Designing a minibinder against the enamine deaminase RidA

The site on RidA, an enamine deaminase from Hyphomicrobiales, poses a mixed chemical problem. Greasy side chains on a short helix lie beside loops that offer prolines, amides and a histidine, with charges at the edges. A binder has to cover the nonpolar surface without stranding the polar groups.

Target sequence: MMPVDYLKPKGMHQNPAFTQALVVPAGSRLVMIGGQNSVDSDGKLVDGDLGVQTTQALANLKLCLDAAGADIDDLVKVTIYIDGDLDIMPGFQSWVKFAGQPTNPPIVTVLKVLALGRPGVLVEIEATAVLPS

Starting binder, 72 residues: SNEEKIEKLRNMREALQEFFEEELEEFEERLKETGDKEFRKKLKKELEDLRKMDEFYQKYNEERIEELEEEQ

Here is the predicted structure of the unmutated complex.
Amino acid sequence: MMPVDYLKPKGMHQNPAFTQALVVPAGSRLVMIGGQNSVDSDGKLVDGDLGVQTTQALANLKLCLDAAGADIDDLVKVTIYIDGDLDIMPGFQSWVKFAGQPTNPPIVTVLKVLALGRPGVLVEIEATAVLPS
Amino acid sequence: SNEEKIEKLRNMREALQEFFEEELEEFEERLKETGDKEFRKKLKKELEDLRKMDEFYQKYNEERIEELEEEQ
Repeated sequence: MMPVDYLKPKGMHQNPAFTQALVVPAGSRLVMIGGQNSVDSDGKLVDGDLGVQTTQALANLKLCLDAAGADIDDLVKVTIYIDGDLDIMPGFQSWVKFAGQPTNPPIVTVLKVLALGRPGVLVEIEATAVLPS
Repeated sequence: SNEEKIEKLRNMREALQEFFEEELEEFEERLKETGDKEFRKKLKKELEDLRKMDEFYQKYNEERIEELEEEQ
């Protein structure tokens, strides 16, 4: 089984904190993780600022990874949606504590949006991980 | 091994330092060239955020390296 091929495309400015592109080999299993927000196990929004909500959303993401038998280092793509009026720094800090500084980081997209789909939600995170067959 | 993890963190720290140095210089040059006051405010905010991100990555790397060294 070939590993994920993390690309360093020529002619692009390289940010070492994320990957620009990668190739998933044939036969891999994709762990597709739907949007996670700050809802706790009782179905209630965890009150708090962006940092608190991001931490809860990432904890929920970790539960999804655990259910698939995947680890944080198996993440290949993460998309983060943030309420547009917020200082992103508390969310950024929560992300770094969660993801660390891996040699092969995931693809990351961060978007500021006008609103998320549920009142009071400040962040939503969807992701993909890759496992060997 | 912890020694391999420490080496990878040091290499990443240096790569991030180079990345942020280049990004900060680019933003400073754009800020000097821009006359529009509203766009300058946005650039100043982005520049401030870049500095904070750089500082946080450095702190994270230093703390993580210290933890790994203590585990040995």

Every structure, gain and loss described here is a computational estimate, not a measurement.

The binder's first helix lies along the target loop from His13 to Pro16. Its second covers the target helix from Ile88 to Lys97, and both reach target Gln101. All changes are in the binder. Each design is compared with the incumbent, the best so far, which stays unless replaced.

Does a design with Ala15→Met, Phe19→Ser and Lys52→Leu bind better or worse than the incumbent?

Prediction: Worse; binding drops. Binder Ala15 sits against target Pro16, Phe19 spans target His13 to Pro16, and Lys52 touches target Met89. The variant has no reliable modelled placement, but serine plausibly leaves the loop uncovered, and methionine may crowd the proline.

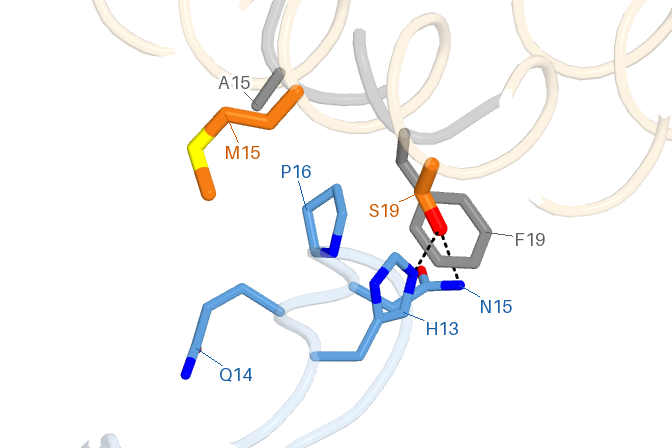
Phe19→Ser and Ala15→Met beside target His13 to Pro16, with old side chains gray, new ones orange and target residues blue. These views use one predicted model apiece and draw its polar contacts as dashes; the discussion ignores those that don't recur across predictions.

Do Ala15→Glu, Glu23→Phe and Phe56→Tyr gain or lose affinity?

Prediction: They lose affinity. The new contacts are uncertain, but phenylalanine cannot keep binder Glu23's hydrogen bond to target His13. The other changes bring a charge toward target Pro16 and a hydroxyl toward target Phe92 and Val96, where either may be poorly hydrated.

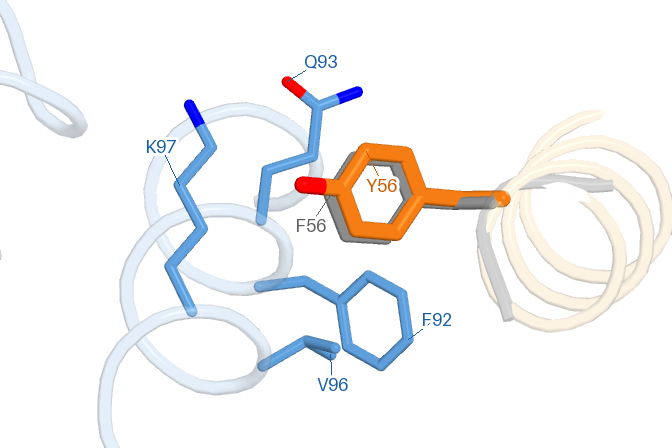
Phe56→Tyr near target Phe92, Gln93, Val96 and Lys97.

Are Leu16→Glu and Lys52→Glu expected to keep, gain or lose binding?

Prediction: Likely to lose a great deal. Binder Leu16 rests on target Pro16, and Lys52 on target Met89. No dependable complex emerges. One carboxylate probably suits the proline ring badly, while the other may be repelled by target Asp87.

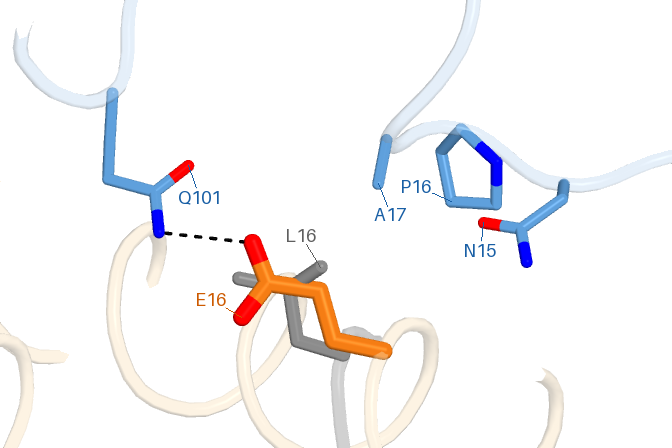
Leu16→Glu near target Asn15, Pro16, Ala17 and Gln101.

Is binding better or worse with Leu16→Met, Phe56→Tyr and Tyr57→Trp?

Prediction: Worse. Binder Met16 adds target Ala17 to its Pro16 contact, Tyr56 lets go of target Lys97, and Trp57 trades target Ala17 for Gly100. Binder Tyr60 and Asn61 come off target Gln101, and Glu23 stops packing against target His13. The larger rings may be displacing their neighbours.

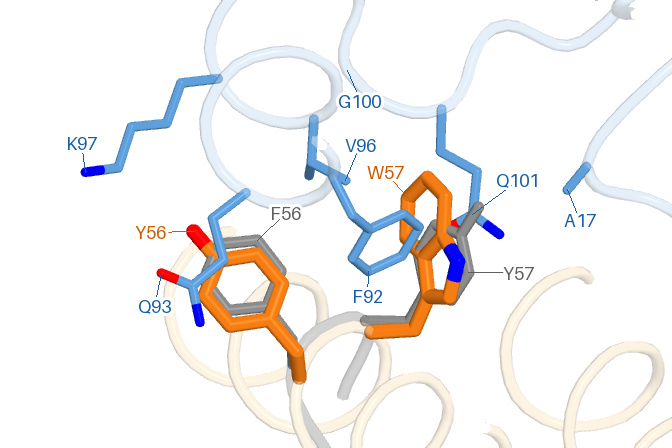
Tyr57→Trp and Phe56→Tyr among target Ala17, Phe92, Val96, Lys97 and Gln101.

What happens to affinity with Met12→Ser, Met53→Thr and Tyr57→Phe?

Prediction: It falls sharply. Binder Met12 reaches target Pro16 and Gln101, Met53 covers target Ile88, Met89 and Phe92, and Tyr57 touches both target loops and the helix. The variant's position is unresolved, but short polar replacements for the methionines probably sacrifice buried surface. The missing tyrosine hydroxyl cannot be judged separately.

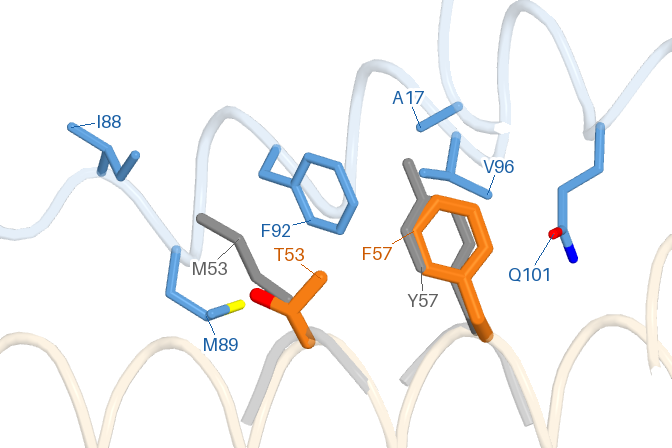
Tyr57→Phe and Met53→Thr near target Ile88, Met89, Phe92 and Val96.

Would Leu9→Ser, Leu16→Met and Asp49→Glu keep, gain or lose binding?

Prediction: Likely to lose binding. Binder Leu9 only grazes target Gln101, Leu16 meets target Pro16, and Asp49 sits near the like charge of target Asp87, a mismatch glutamate preserves. With no trustworthy model of the new complex, the cause is unclear.

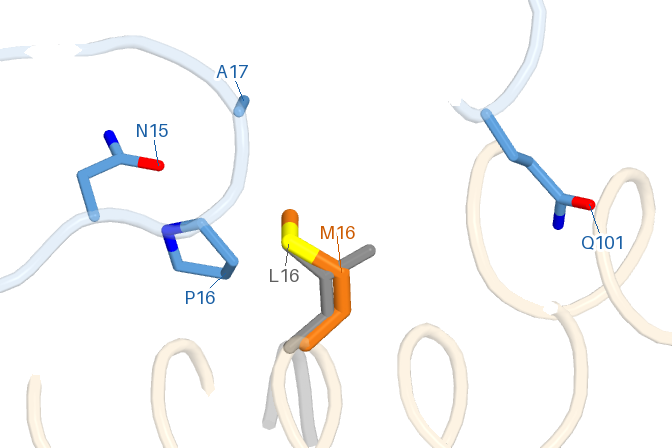
Leu16→Met near target Asn15, Pro16, Ala17 and Gln101.

Does a design with Glu22→Asp and Tyr57→Asp bind the target better or worse than the incumbent?

Prediction: Much worse. The variant finds no convincing placement. A shorter acid may miss binder Glu22's hydrogen bond to target His13, and Asp57 would offer target Phe92 and Val96 a small charged group in place of a broad ring.

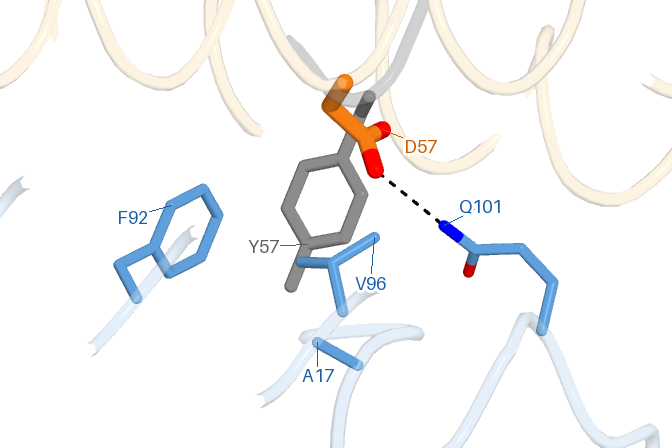
Tyr57→Asp near target Ala17, Phe92, Val96 and Gln101.

Is affinity gained or lost with Leu16→Ile and Asp49→Arg?

Prediction: It is lost. Arginine should in principle remove the repulsion from target Asp87, but the new contacts cannot be established. Isoleucine branches close to the backbone and may fit target Pro16 less well than leucine, though either change could be responsible.

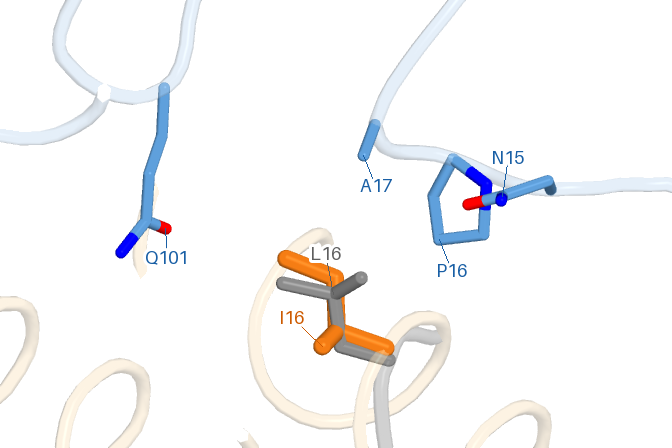
Leu16→Ile near target Asn15, Pro16, Ala17 and Gln101.

Should Met12→Phe, Ala15→Gly and Leu68→Ala keep, gain or lose binding?

Prediction: Likely to gain binding, so this becomes the incumbent. Binder Phe12 keeps target Pro16 and Gln101 and adds Ala17. Gly15 only brushes the proline, and position 68 has no lasting target contact before or after.

Binder Lys8 gains a hydrogen bond to target Thr103 and Leu9 settles against target Gln101, while Phe19 releases target Gln14 and Pro16, and Phe56 releases target Lys97. A flat ring may fill the space between the loops better, with glycine making room, but the changes share the credit.

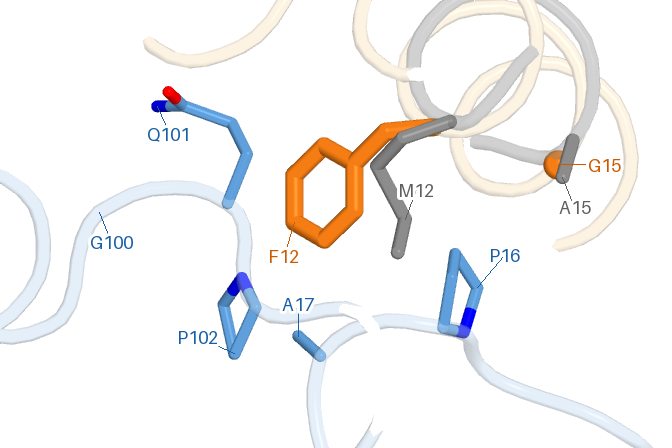
Met12→Phe and Ala15→Gly near target Pro16, Ala17, Gln101 and Pro102.

Does a design with Met53→Tyr, Phe56→Ser and Tyr57→Leu bind better or worse?

Prediction: Far worse. All these binder positions bear on target Phe92, and 56 and 57 also cover target Val96. No secure arrangement is found. Tyrosine may be too rigid to substitute for methionine, while the smaller side chains probably leave the helix exposed.

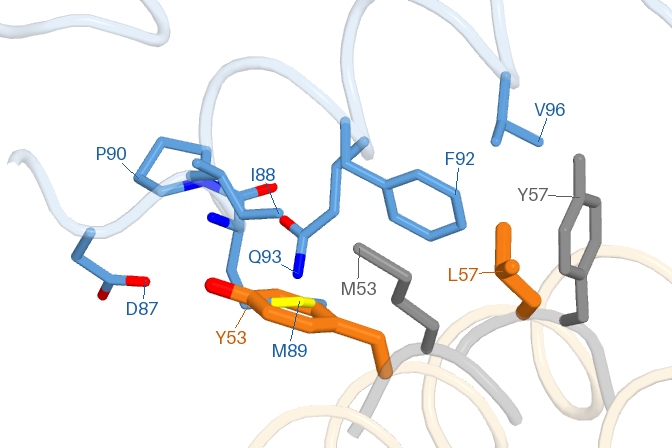
Met53→Tyr and Tyr57→Leu, laid onto the earlier design's pose, near target Ile88, Met89, Phe92 and Val96.

Do Phe19→Thr and Arg64→Phe gain or lose affinity?

Prediction: They lose a lot. Binder Thr19 keeps target Asn15 and hydrogen-bonds to the backbone of target Gln14, but gives up His13. Position 64 skims target Gln101 either way. Binder Asn61 gains a hydrogen bond to that glutamine, while Lys8 loses its bond to target Thr103 and Met53 leaves target Met89. The new bonds apparently cannot repay the losses.

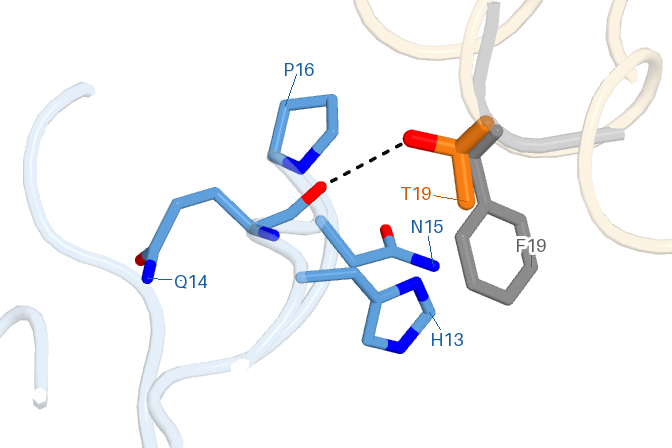
Phe19→Thr beside target His13, Gln14, Asn15 and Pro16.

Are Leu9→Glu and Phe19→Tyr likely to keep, gain or lose binding?

Prediction: Likely to lose heavily. Binder Glu9 retains little of leucine's contact with target Gln101, while Tyr19 still covers target His13 and Asn15. Binder Asn61 bonds to target Gln101, and Met53 slips off target Met89. Lost packing may contribute, but these modest shifts do not explain so large a drop.

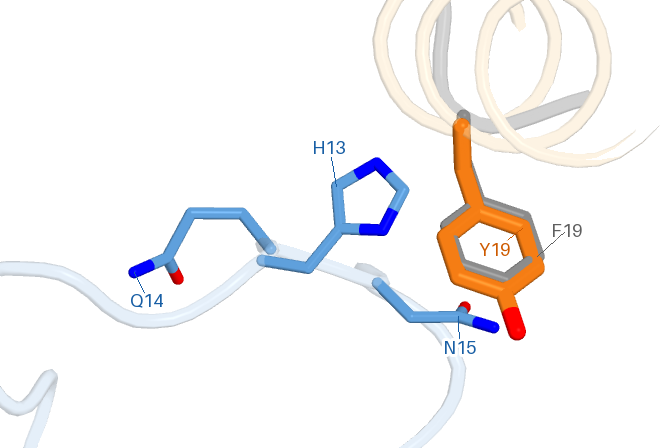
Phe19→Tyr beside target His13, Gln14 and Asn15.

Is binding better or worse with Phe19→Trp and Lys52→Arg?

Prediction: Better; binding improves, and both changes join the incumbent. Binder Trp19 lays a broader ring on the same target His13 and Asn15. Arg52 keeps target Met89 and adds a salt bridge to target Asp87, which suits arginine's long stem and charged tip. Together these seem to outweigh binder Met53 leaving target Met89 and binder Lys45 approaching the like charge of target Lys112.

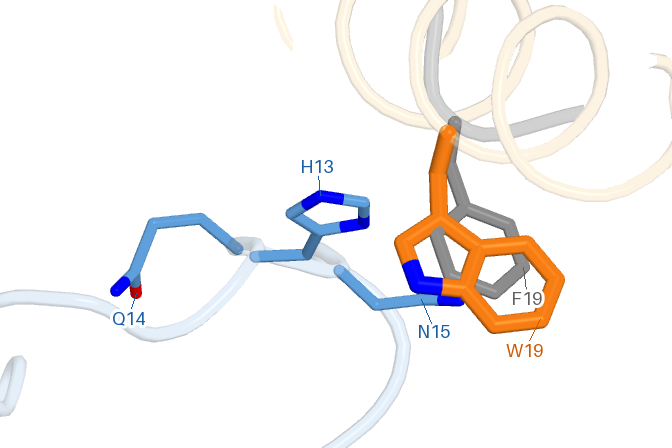
Phe19→Trp beside target His13, Gln14 and Asn15.

Is affinity gained or lost with Leu16→Phe and Tyr57→Arg?

Prediction: Much is lost. Binder Phe16 meets target Pro16 as leucine does, but Arg57 only skims target Phe92 and Val96, where tyrosine sits firmly. Binder Met53 regains target Met89, and Tyr60 and Asn61 engage target Gln101, yet this seems too little to offset a charge replacing a ring on nonpolar surface.

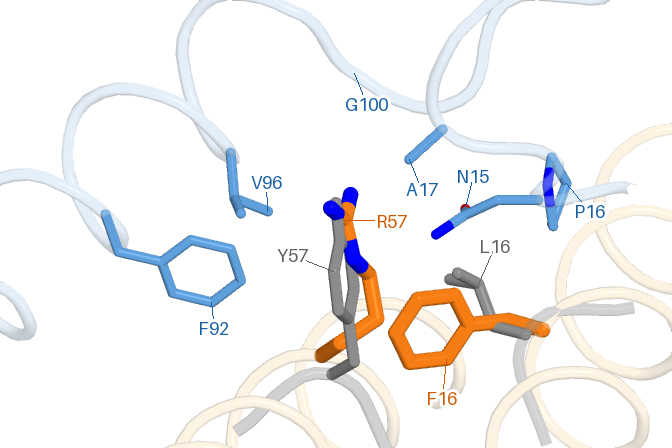
Tyr57→Arg and Leu16→Phe near target Pro16, Ala17, Phe92 and Val96.

Would Phe12→Met, Asp49→Trp and Tyr57→Trp keep, gain or lose binding?

Prediction: Likely to lose substantially. The model cannot place this variant with confidence. Methionine removes the ring lying against target Pro16, Ala17 and Gln101, and the tryptophans may be too bulky beside target Asp87, Phe92 and Val96.

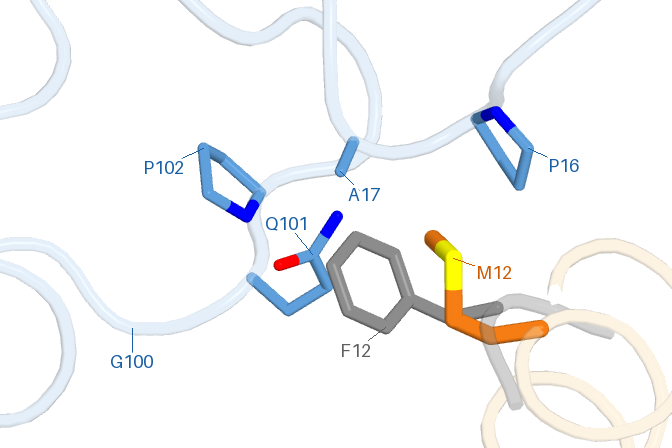
Phe12→Met near target Pro16, Ala17, Gln101 and Pro102.

Does a design with Lys8→His, Glu22→Lys and Asn61→Glu bind better or worse?

Prediction: Better, and the incumbent takes all three. Binder Lys8 by now only grazes target Thr103, whereas His8 packs against it and hydrogen-bonds to the backbone of target Gln101. Glu61 turns a glancing contact with that glutamine into packing and a hydrogen bond, perhaps through its longer reach. Position 22 rests on target His13 with either charge.

Binder Phe12 also gains target Pro102, and Trp19 gains target Phe18. Polar bonds that come with added packing plausibly explain the improvement, though no change is tested alone.

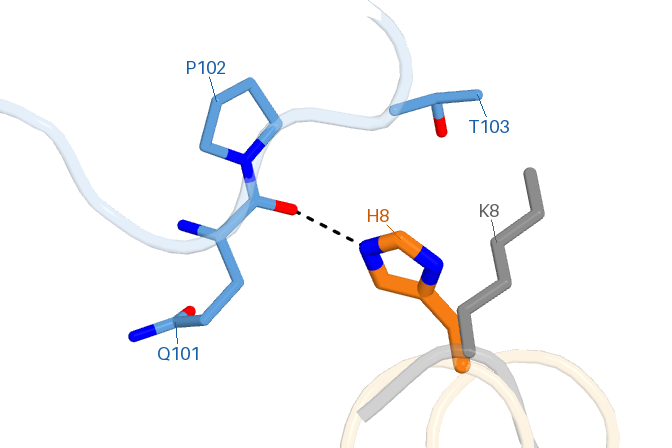
Lys8→His beside target Gln101, Pro102 and Thr103.

What happens to affinity with Leu9→His, Phe56→Ser and Tyr57→Ile?

Prediction: It drops steeply. Binder His9 keeps target Gln101, and Ile57 keeps target Phe92 and Val96. Ser56 hydrogen-bonds to target Gln93 but abandons phenylalanine's packing across Phe92, Gln93 and Val96. An exposed hydrogen bond is probably poor payment for that buried surface.

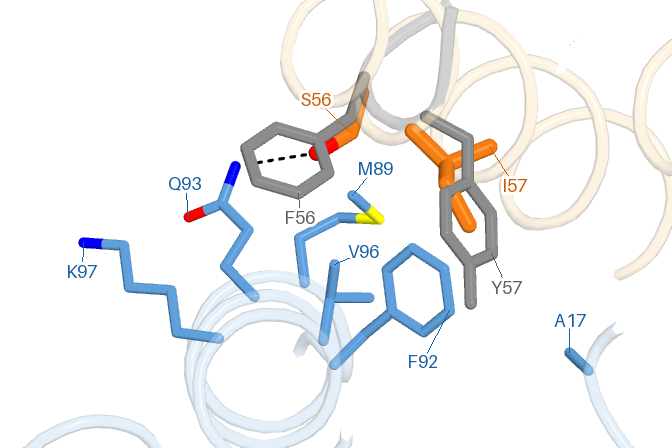
Phe56→Ser and Tyr57→Ile near target Phe92, Gln93 and Val96.

The best design overall carries Lys8→His, Met12→Phe, Ala15→Gly, Phe19→Trp, Glu22→Lys, Lys52→Arg, Asn61→Glu and Leu68→Ala. It is predicted to bind far better than the start, with a confidently modelled interface.

Final sequence: SNEEKIEHLRNFREGLQEWFEKELEEFEERLKETGDKEFRKKLKKELEDLRRMDEFYQKYEEERIEEAEEEQ

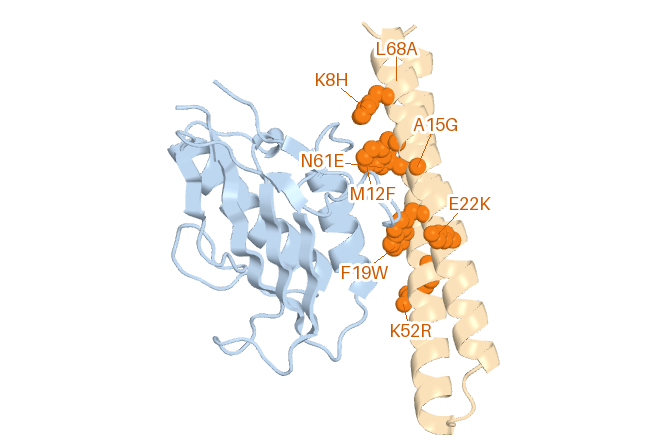
The whole final complex, with the target pale blue, the binder pale orange and side chains that differ from the start as orange spheres.

What does this target want? Since changes always come in groups, each preference is an inference. On the binder's first helix, the predictions favor phenylalanine at 12 between target Pro16 and Gln101, tryptophan at 19 over target His13, Asn15 and Phe18, leucines at 9 and 16, and little bulk at 15. On the second, they favor keeping Met53, Phe56 and Tyr57 over the target patch of Ile88, Phe92 and Val96.

At the edges, they favor polar side chains that also pack: binder His8 and Glu61 at target Gln101, and binder Arg52 at target Asp87 and Met89. Binder Asp49 remains near target Asp87, and no design replacing it improves. The predictions argue against putting charges on the nonpolar contacts, enlarging the rings at 56 and 57, or trading an aromatic ring for a small hydrogen-bonding side chain.